The target is a helix-turn-helix transcriptional regulator from Methanobrevibacter.

Target sequence: MNSYSKCPIELVVRLIKKKWVVQILRDLFFGKSRFSEFKKDKPLLSNKVLSNCLKSMEKDGLIQRISDRYERDVEYILTKKGQALNKIVYELAMFSIDEDMGDTKFNDETKGKLRSSFKDKLLFKS

Starting minibinder sequence: SELLFQLNDIREGFEVILDGDEDMAPPQLDYIDDLRKENPKINEFLSKKDFEKLFSLYKSGDREAGRKFLKKVYKKHNKKLEKFIASQ

Modelled complex:
């Protein structure tokens, strides 16, 4: 009966299937850390939904809040657990590129640049 | 308009805090501050004085005073926003 609740794939799917989690993970891997940065270029992401997403990701141990003494410049960073999702996010990008899932097909040169950029941000730690 | 969307985002941020999620007050106030810097017209709806007092109260950990003042700021912001909408 509960074999699905103990399946390793289902355990990680429960984390990343929550609304906006993968998109916020991508942003964090690409160096964004502030609430305003997560909101940028996401017109469908409401203030309330982002707040709930960040709380959920903190509760799940994927991110942690850091701030100065006055909490004026709150930032979110990946935890060790959250950083361990890097390859999953990378493979999501590789699948989309390999299958030409975009609205406009990319030529081989553009695909090469995209693969390199995602490798640098998700697989190579600076 | 972009201003209208930003003013609604500010209202929604206040509602998140008032609905009991006061742990989100600092990042919500950071967001509002970022919006004010991007669009100074926001200061006509949420004064710099009110905003700084609100942030100071939450920084000090005085949640009761912060909540009371936020209710006043929220009501003032809603009133100005509704007038703005009606004038469009």
């Amino acid at each position: 009966m509960n074999s699905y609740s103990k399946c390793p794939i289902e355990l990680v799917v429960r984390l990343i299937k929550k609304k906006w989690v993968v998109q916020i993970l991508r942003d964090l891997f690409f160096g964004k850390s502030r609430f305003s940065e997560f909101k940028k270029d996401k017109p469908l992401l409401s203030n309330k939904v982002l707040s709930n997403c960040l709380k959920s990701m903190e509760k799940d141990g994927l991110i942690q809040r850091i701030s100065d003494r006055y909490e004026r410049d709150v930032e979110y960073i990946l935890t060790k657990k959250g950083q361990a999702l890097n390859k999953i996010v990378y493979e999501l990008a590789m699948f989309s590129i390999d299958e030409d899932m975009g609205d406009t097909k990319f030529n081989d040169e553009t695909k090469g640049k995209l693969r390199s950029s995602f490798k640098d941000k998700l697989l190579f730690k600076s | 308009s972009e201003l209208l969307f930003q003013l609604n985002d500010i209202r929604e941020g206040f509602e998140v805090i008032l609905d009991g999620d006061e742990d989100m007050a600092p990042p919500q106030l950071d967001y509002i501050d970022d919006l004010r810097k991007e669009n100074p017209k926001i200061n006509e709806f949420l004064s710099k004085k009110d905003f700084e007092k609100l942030f100071s109260l939450y920084k000090s950990g005085d949640r009761e005073a912060g909540r009371k003042f936020l209710k006043k700021v929220y009501k003032k912001h809603n009133k100005k926003l509704e007038k703005f909408i009606a004038s469009q």

All structures and binding effects described here are inferred by computation, not observed in experiments.

Q: What does D30->R/D34->Q do to the starting binder?

A: Predicted affinity decreases, so the starting design remains the incumbent. In the binder's second helix, R30 removes a negative charge near target D73 and moves a hydrogen bond from the backbone of target V74 to that of R72. Q34 still hydrogen-bonds to target S36 but gives up the salt bridge to target R34, which may outweigh any relief from repulsion.

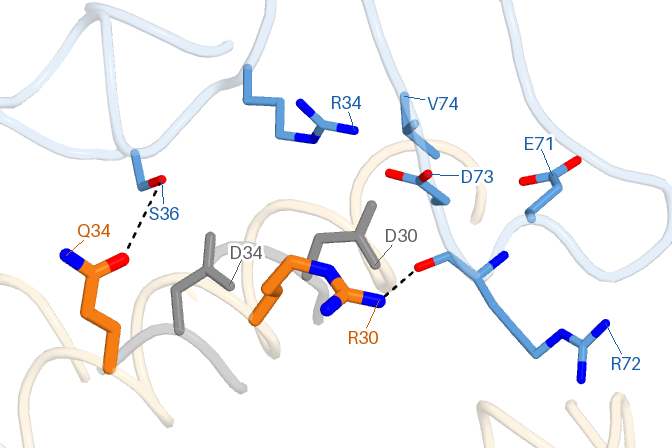
D30->R/D34->Q near target R34, S36, R72 and D73, with old side chains gray, new ones orange and target residues blue. Here and below, any dashes link polar atoms that lie close in one sampled model; a bond that most other predictions lack is treated as absent in the text.

Q: How does M24->I/D33->Y fare?

A: It is predicted to be strongly deleterious, with no reliable bound structure. Binder M24, in the second helix, lay against target F35, S51 and K55, while D33 formed a salt bridge with target R72. Branched isoleucine may fit less well than flexible methionine, and tyrosine cannot replace the charge.

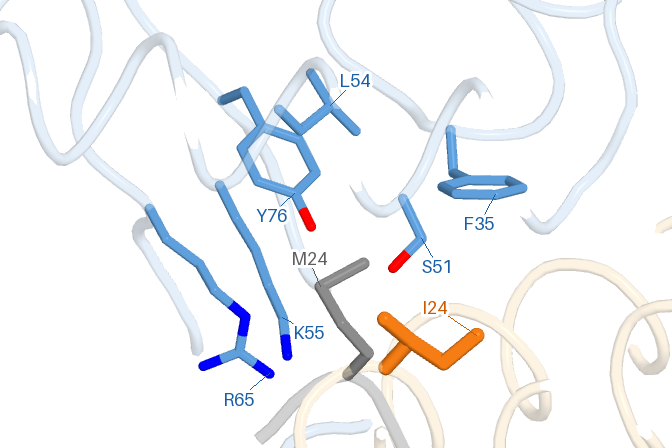
M24->I beside target F35, S51 and K55.

Q: What follows from D21->E/F51->I/E52->R?

A: The variant is predicted to bind much worse, and its placement is uncertain. Binder loop residue D21 paired with target K55. In the binder's fourth helix, F51 only grazed target R72 and E52 had no lasting contact. Glutamate keeps the charge, so the old contacts offer no clear explanation.

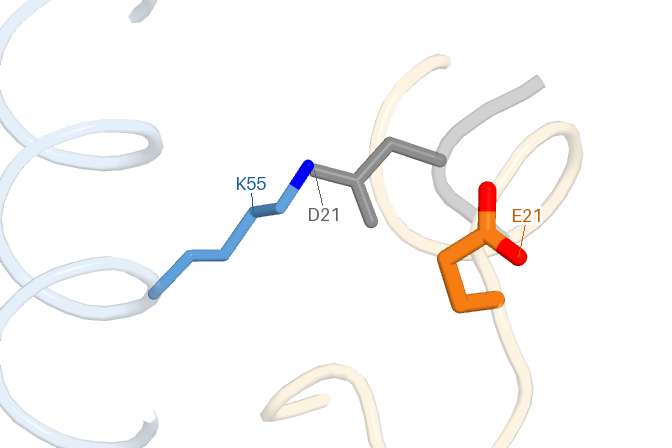
D21->E, overlaid on the earlier pose, with target K55.

Q: What is the effect of E12->D/E52->G/K59->Y?

A: This round is predicted to be deleterious. Binder E12, in the first helix, lay along target S46, N47 and K48, hydrogen-bonding to the backbone of the latter two; the shorter D12 only touches K48. Binder position 59 shifts from target Y70 to R72. G52 makes no steady contact, but glycine could destabilize its helix.

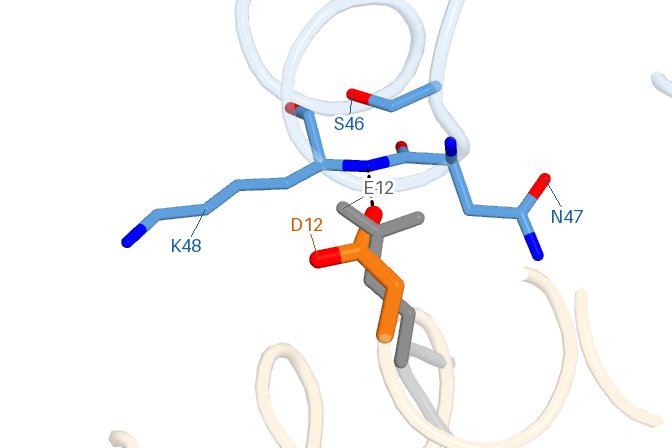
E12->D beside target S46, N47 and K48.

Q: And E12->R/M24->T/F55->K?

A: Predicted affinity falls sharply, and no dependable complex emerges. Threonine offers less nonpolar surface than M24 did to target F35. The other substitutions put positive charges where binder E12 met target K48 and binder F55 rested on target R72, so repulsion is plausible.

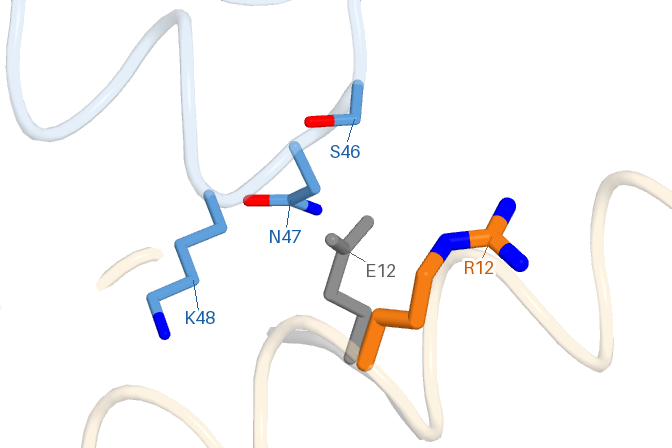
E12->R, overlaid on the earlier pose, with target S46, N47 and K48.

Q: How does the binder respond to F55->W/K59->L?

A: It is predicted to bind far worse, without a well-defined position on the target. These fourth-helix residues lay against target R72 and Y70, respectively. Tryptophan may be too bulky beside this loop, or leucine a poor replacement for the longer, charged lysine.

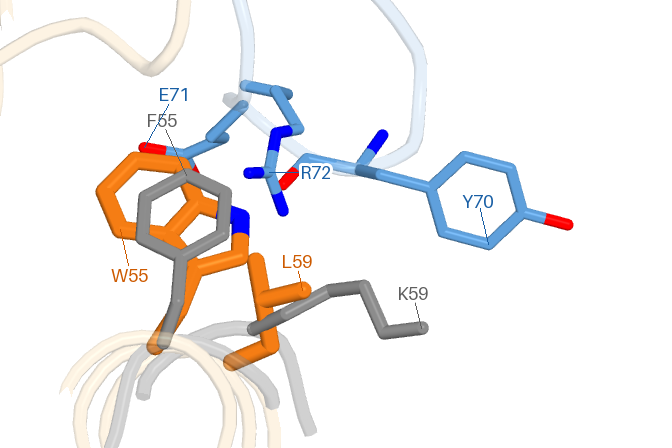
F55->W/K59->L, overlaid on the earlier pose, with target Y70, E71 and R72.

Q: What happens with V16->K/P26->K?

A: The pair is predicted to be highly deleterious, leaving the binding mode unresolved. Binder V16, in the first helix, touched target K48, and P26, early in the second, brushed target R65, E71 and V74. Both new lysines would sit near positive target side chains, which may repel them.

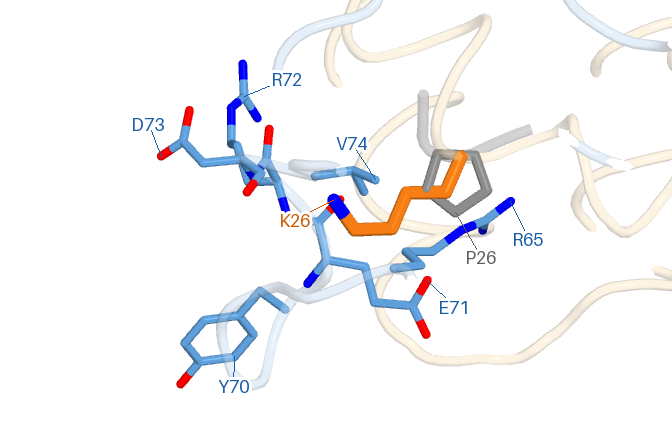
P26->K, overlaid on the earlier pose, with target R65, E71 and V74.

Q: What comes of F5->Q/E12->D/D30->N?

A: Predicted affinity increases, and this variant becomes the incumbent. Neutral N30 removes the like-charge pairing with target D73, hydrogen-bonds to target R34 and the R72 backbone, and rests against V74. D12 loses the glutamate's backbone hydrogen bonds but touches target N47, as V16 now does. Position 5 has no steady contact before or after. N30 is a plausible source of the gain, though no variant isolates it.

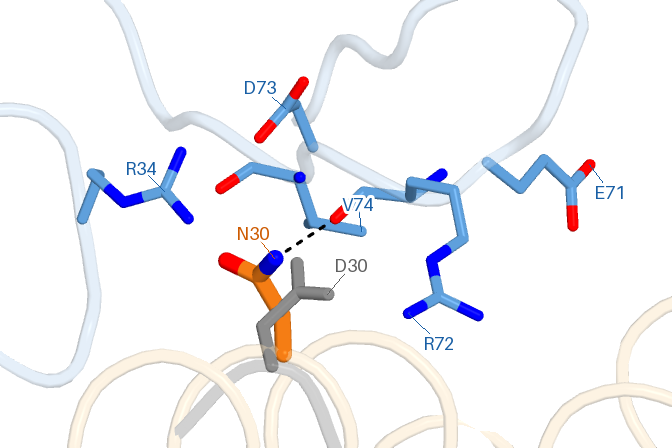
D30->N among target R34, R72, D73 and V74.

Q: With those three substitutions carried forward, what does D23->E/Y31->I do?

A: The design is predicted to bind much worse and cannot be placed reliably. Binder Y31, in the second helix, spread across target F35, S36 and K39, a surface that isoleucine probably cannot cover. Binder D23 made a backbone hydrogen bond with target R65, so glutamate's effect is less obvious.

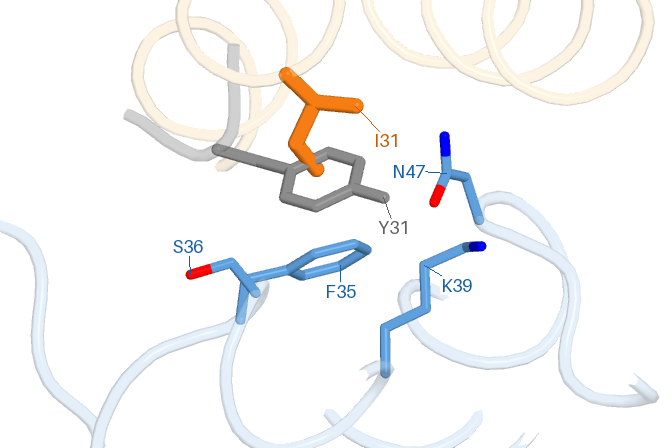
Y31->I beside target F35, S36, K39 and N47.

Q: Where does P26->I/N30->E/S60->A lead?

A: Predicted affinity drops steeply, with no trustworthy bound arrangement. Glutamate replaces the N30 amide that bonded to target R34 and R72, and could restore repulsion with target D73. Binder P26 had only slight contact with target R65 and V74, and S60 nothing steady, although replacing proline might alter the helix.

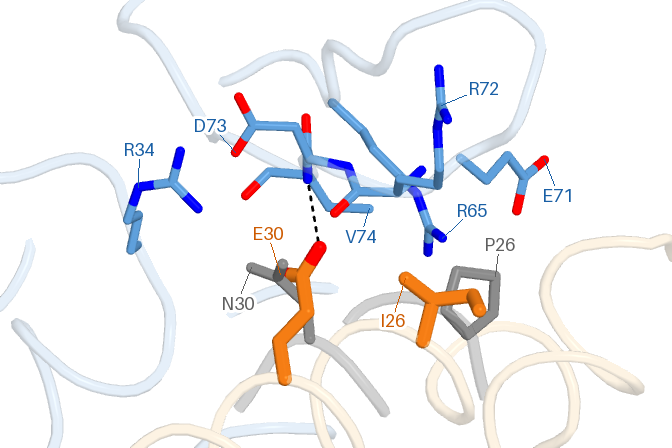
N30->E/P26->I near target R34, R65, R72, D73 and V74.

Q: What about D9->Q/F55->D?

A: These substitutions are predicted to be severely deleterious, and the model settles on no convincing complex. Binder D9, in the first helix, made a salt bridge with target K39 and a backbone hydrogen bond with N47; glutamine cannot supply that charge. Aspartate at 55 removes the ring that lay against target E71 and R72. Either loss could matter.

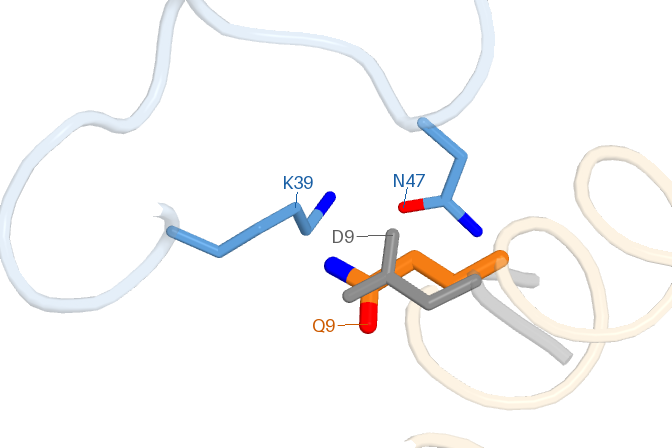
D9->Q beside target K39 and N47.

Q: How does D9->M/N30->S/F51->M compare?

A: It is predicted to bind far worse than the incumbent, with its docking uncertain. The charge facing target K39 is again removed, and serine may be too short to bridge target R34 and R72 as N30 did. Binder F51 scarcely met target R72, so any effect there may be indirect.

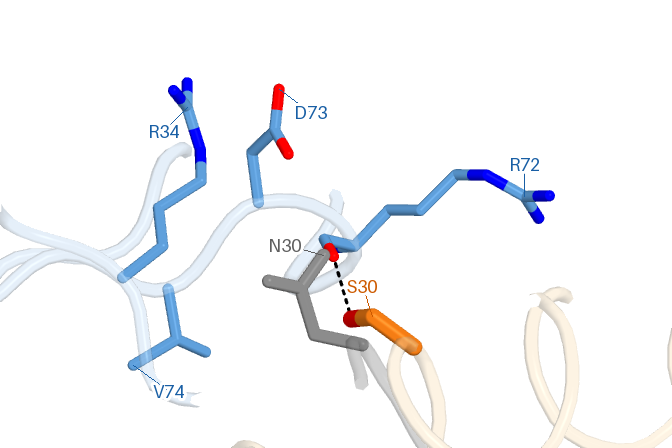
N30->S near target R34, R72, D73 and V74.

Q: What results from P26->S/F55->L?

A: There is a large decrease in predicted affinity. S26 gains contact with target E71, including a hydrogen bond to its backbone, but L55 loses the phenylalanine's hold on target E71 and R72. Binder N30 also lets go of target R34. The new hydrogen bond apparently cannot compensate for losing the ring, the proline or both.

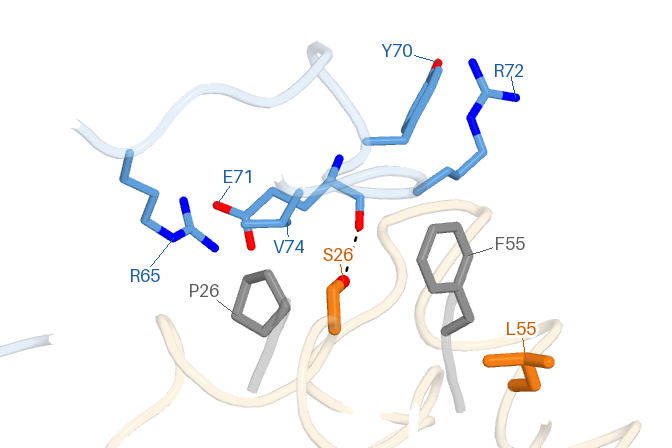
P26->S/F55->L beside target Y70, E71 and R72.

Q: What does D23->N/M24->L/Q28->H change?

A: The combination is predicted to be strongly deleterious. N23 keeps the backbone hydrogen bond with target R65, but L24 touches only target F35, losing S51 and K55. Binder Q28, which met target F35 and hydrogen-bonded to S51, becomes a histidine with no lasting contact. The second helix probably fits this patch less snugly.

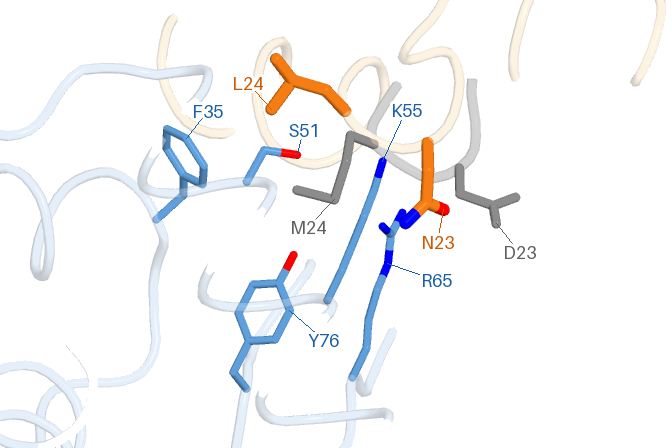
M24->L/D23->N near target F35, S51, K55 and R65.

Q: What is the outcome of D21->Q/Q28->I?

A: It is predicted to be beneficial and becomes the incumbent. Q21 exchanges the salt bridge with target K55 for hydrogen bonds to both N52 and K55. I28 gives up the hydrogen bond to target S51 but sets a nonpolar side chain against F35, which binder P27 now touches too. Better burial of that ring, the new polar contacts or both may explain the gain, which comes despite binder N30 losing its bond to target R34.

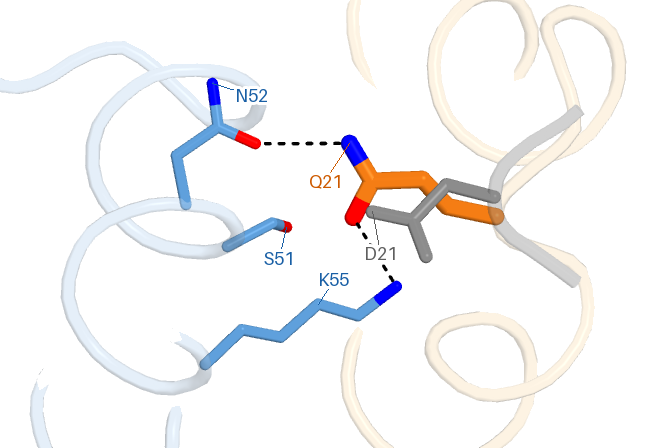
D21->Q beside target S51, N52 and K55.

Q: Building on that design, how does Q21->S/M24->F perform?

A: Predicted affinity decreases, and the incumbent stays. The shorter S21 bonds to target K55 but no longer to N52. F24 keeps the methionine's contacts and adds target L54, yet binder Y31 loses contact with target F35 and binder D23 loses a salt bridge with target K55. The rigid ring may displace its neighbors.

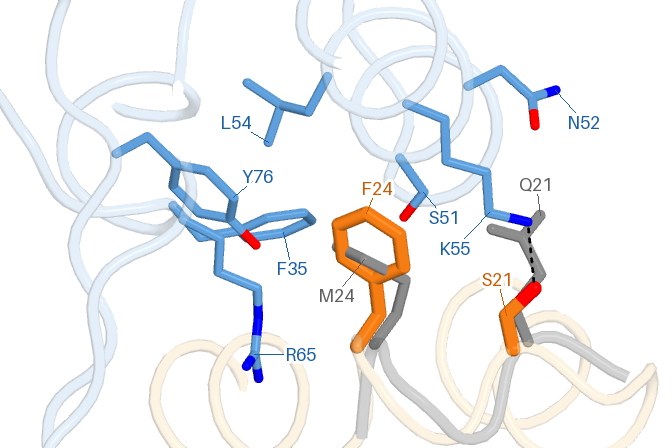
M24->F/Q21->S near target F35, N52, L54 and K55.

The best design overall carries F5->Q/E12->D/D21->Q/Q28->I/D30->N. It is predicted to bind far better than the starting binder, with a confidently modelled interface.

Final sequence: SELLQQLNDIRDGFEVILDGQEDMAPPILNYIDDLRKENPKINEFLSKKDFEKLFSLYKSGDREAGRKFLKKVYKKHNKKLEKFIASQ

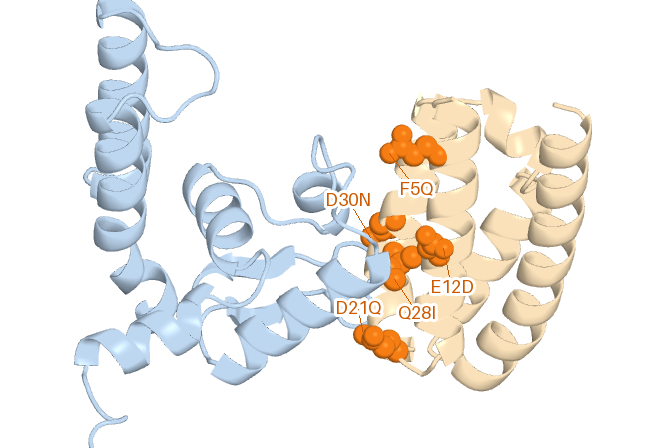
The final complex, with the target pale blue, the binder pale orange and side chains that differ from the start as orange spheres.

What does this target want from a binder? Every round combined substitutions, so single-position preferences are inferences. The predictions favor nonpolar packing around target F35, supplied by flexible M24, P27, I28 and aromatic Y31. Around that core, they favor acidic D9 facing target K39, acidic D23 and a neutral amide at 21 near target K55, and small, nonpolar V16 against target N47 and K48. Near target D73, they favor uncharged N30 bonding to the R72 backbone, with D34 retained beside target S36.

The predictions disfavor new positive charges near target K48, R65 and R72, a charged residue at binder position 30, and replacement of M24 or Y31. Binder P26 and F55 also seem worth keeping: every variant that replaced either is predicted to bind far worse, even though F55 is not among the final design's steady contacts.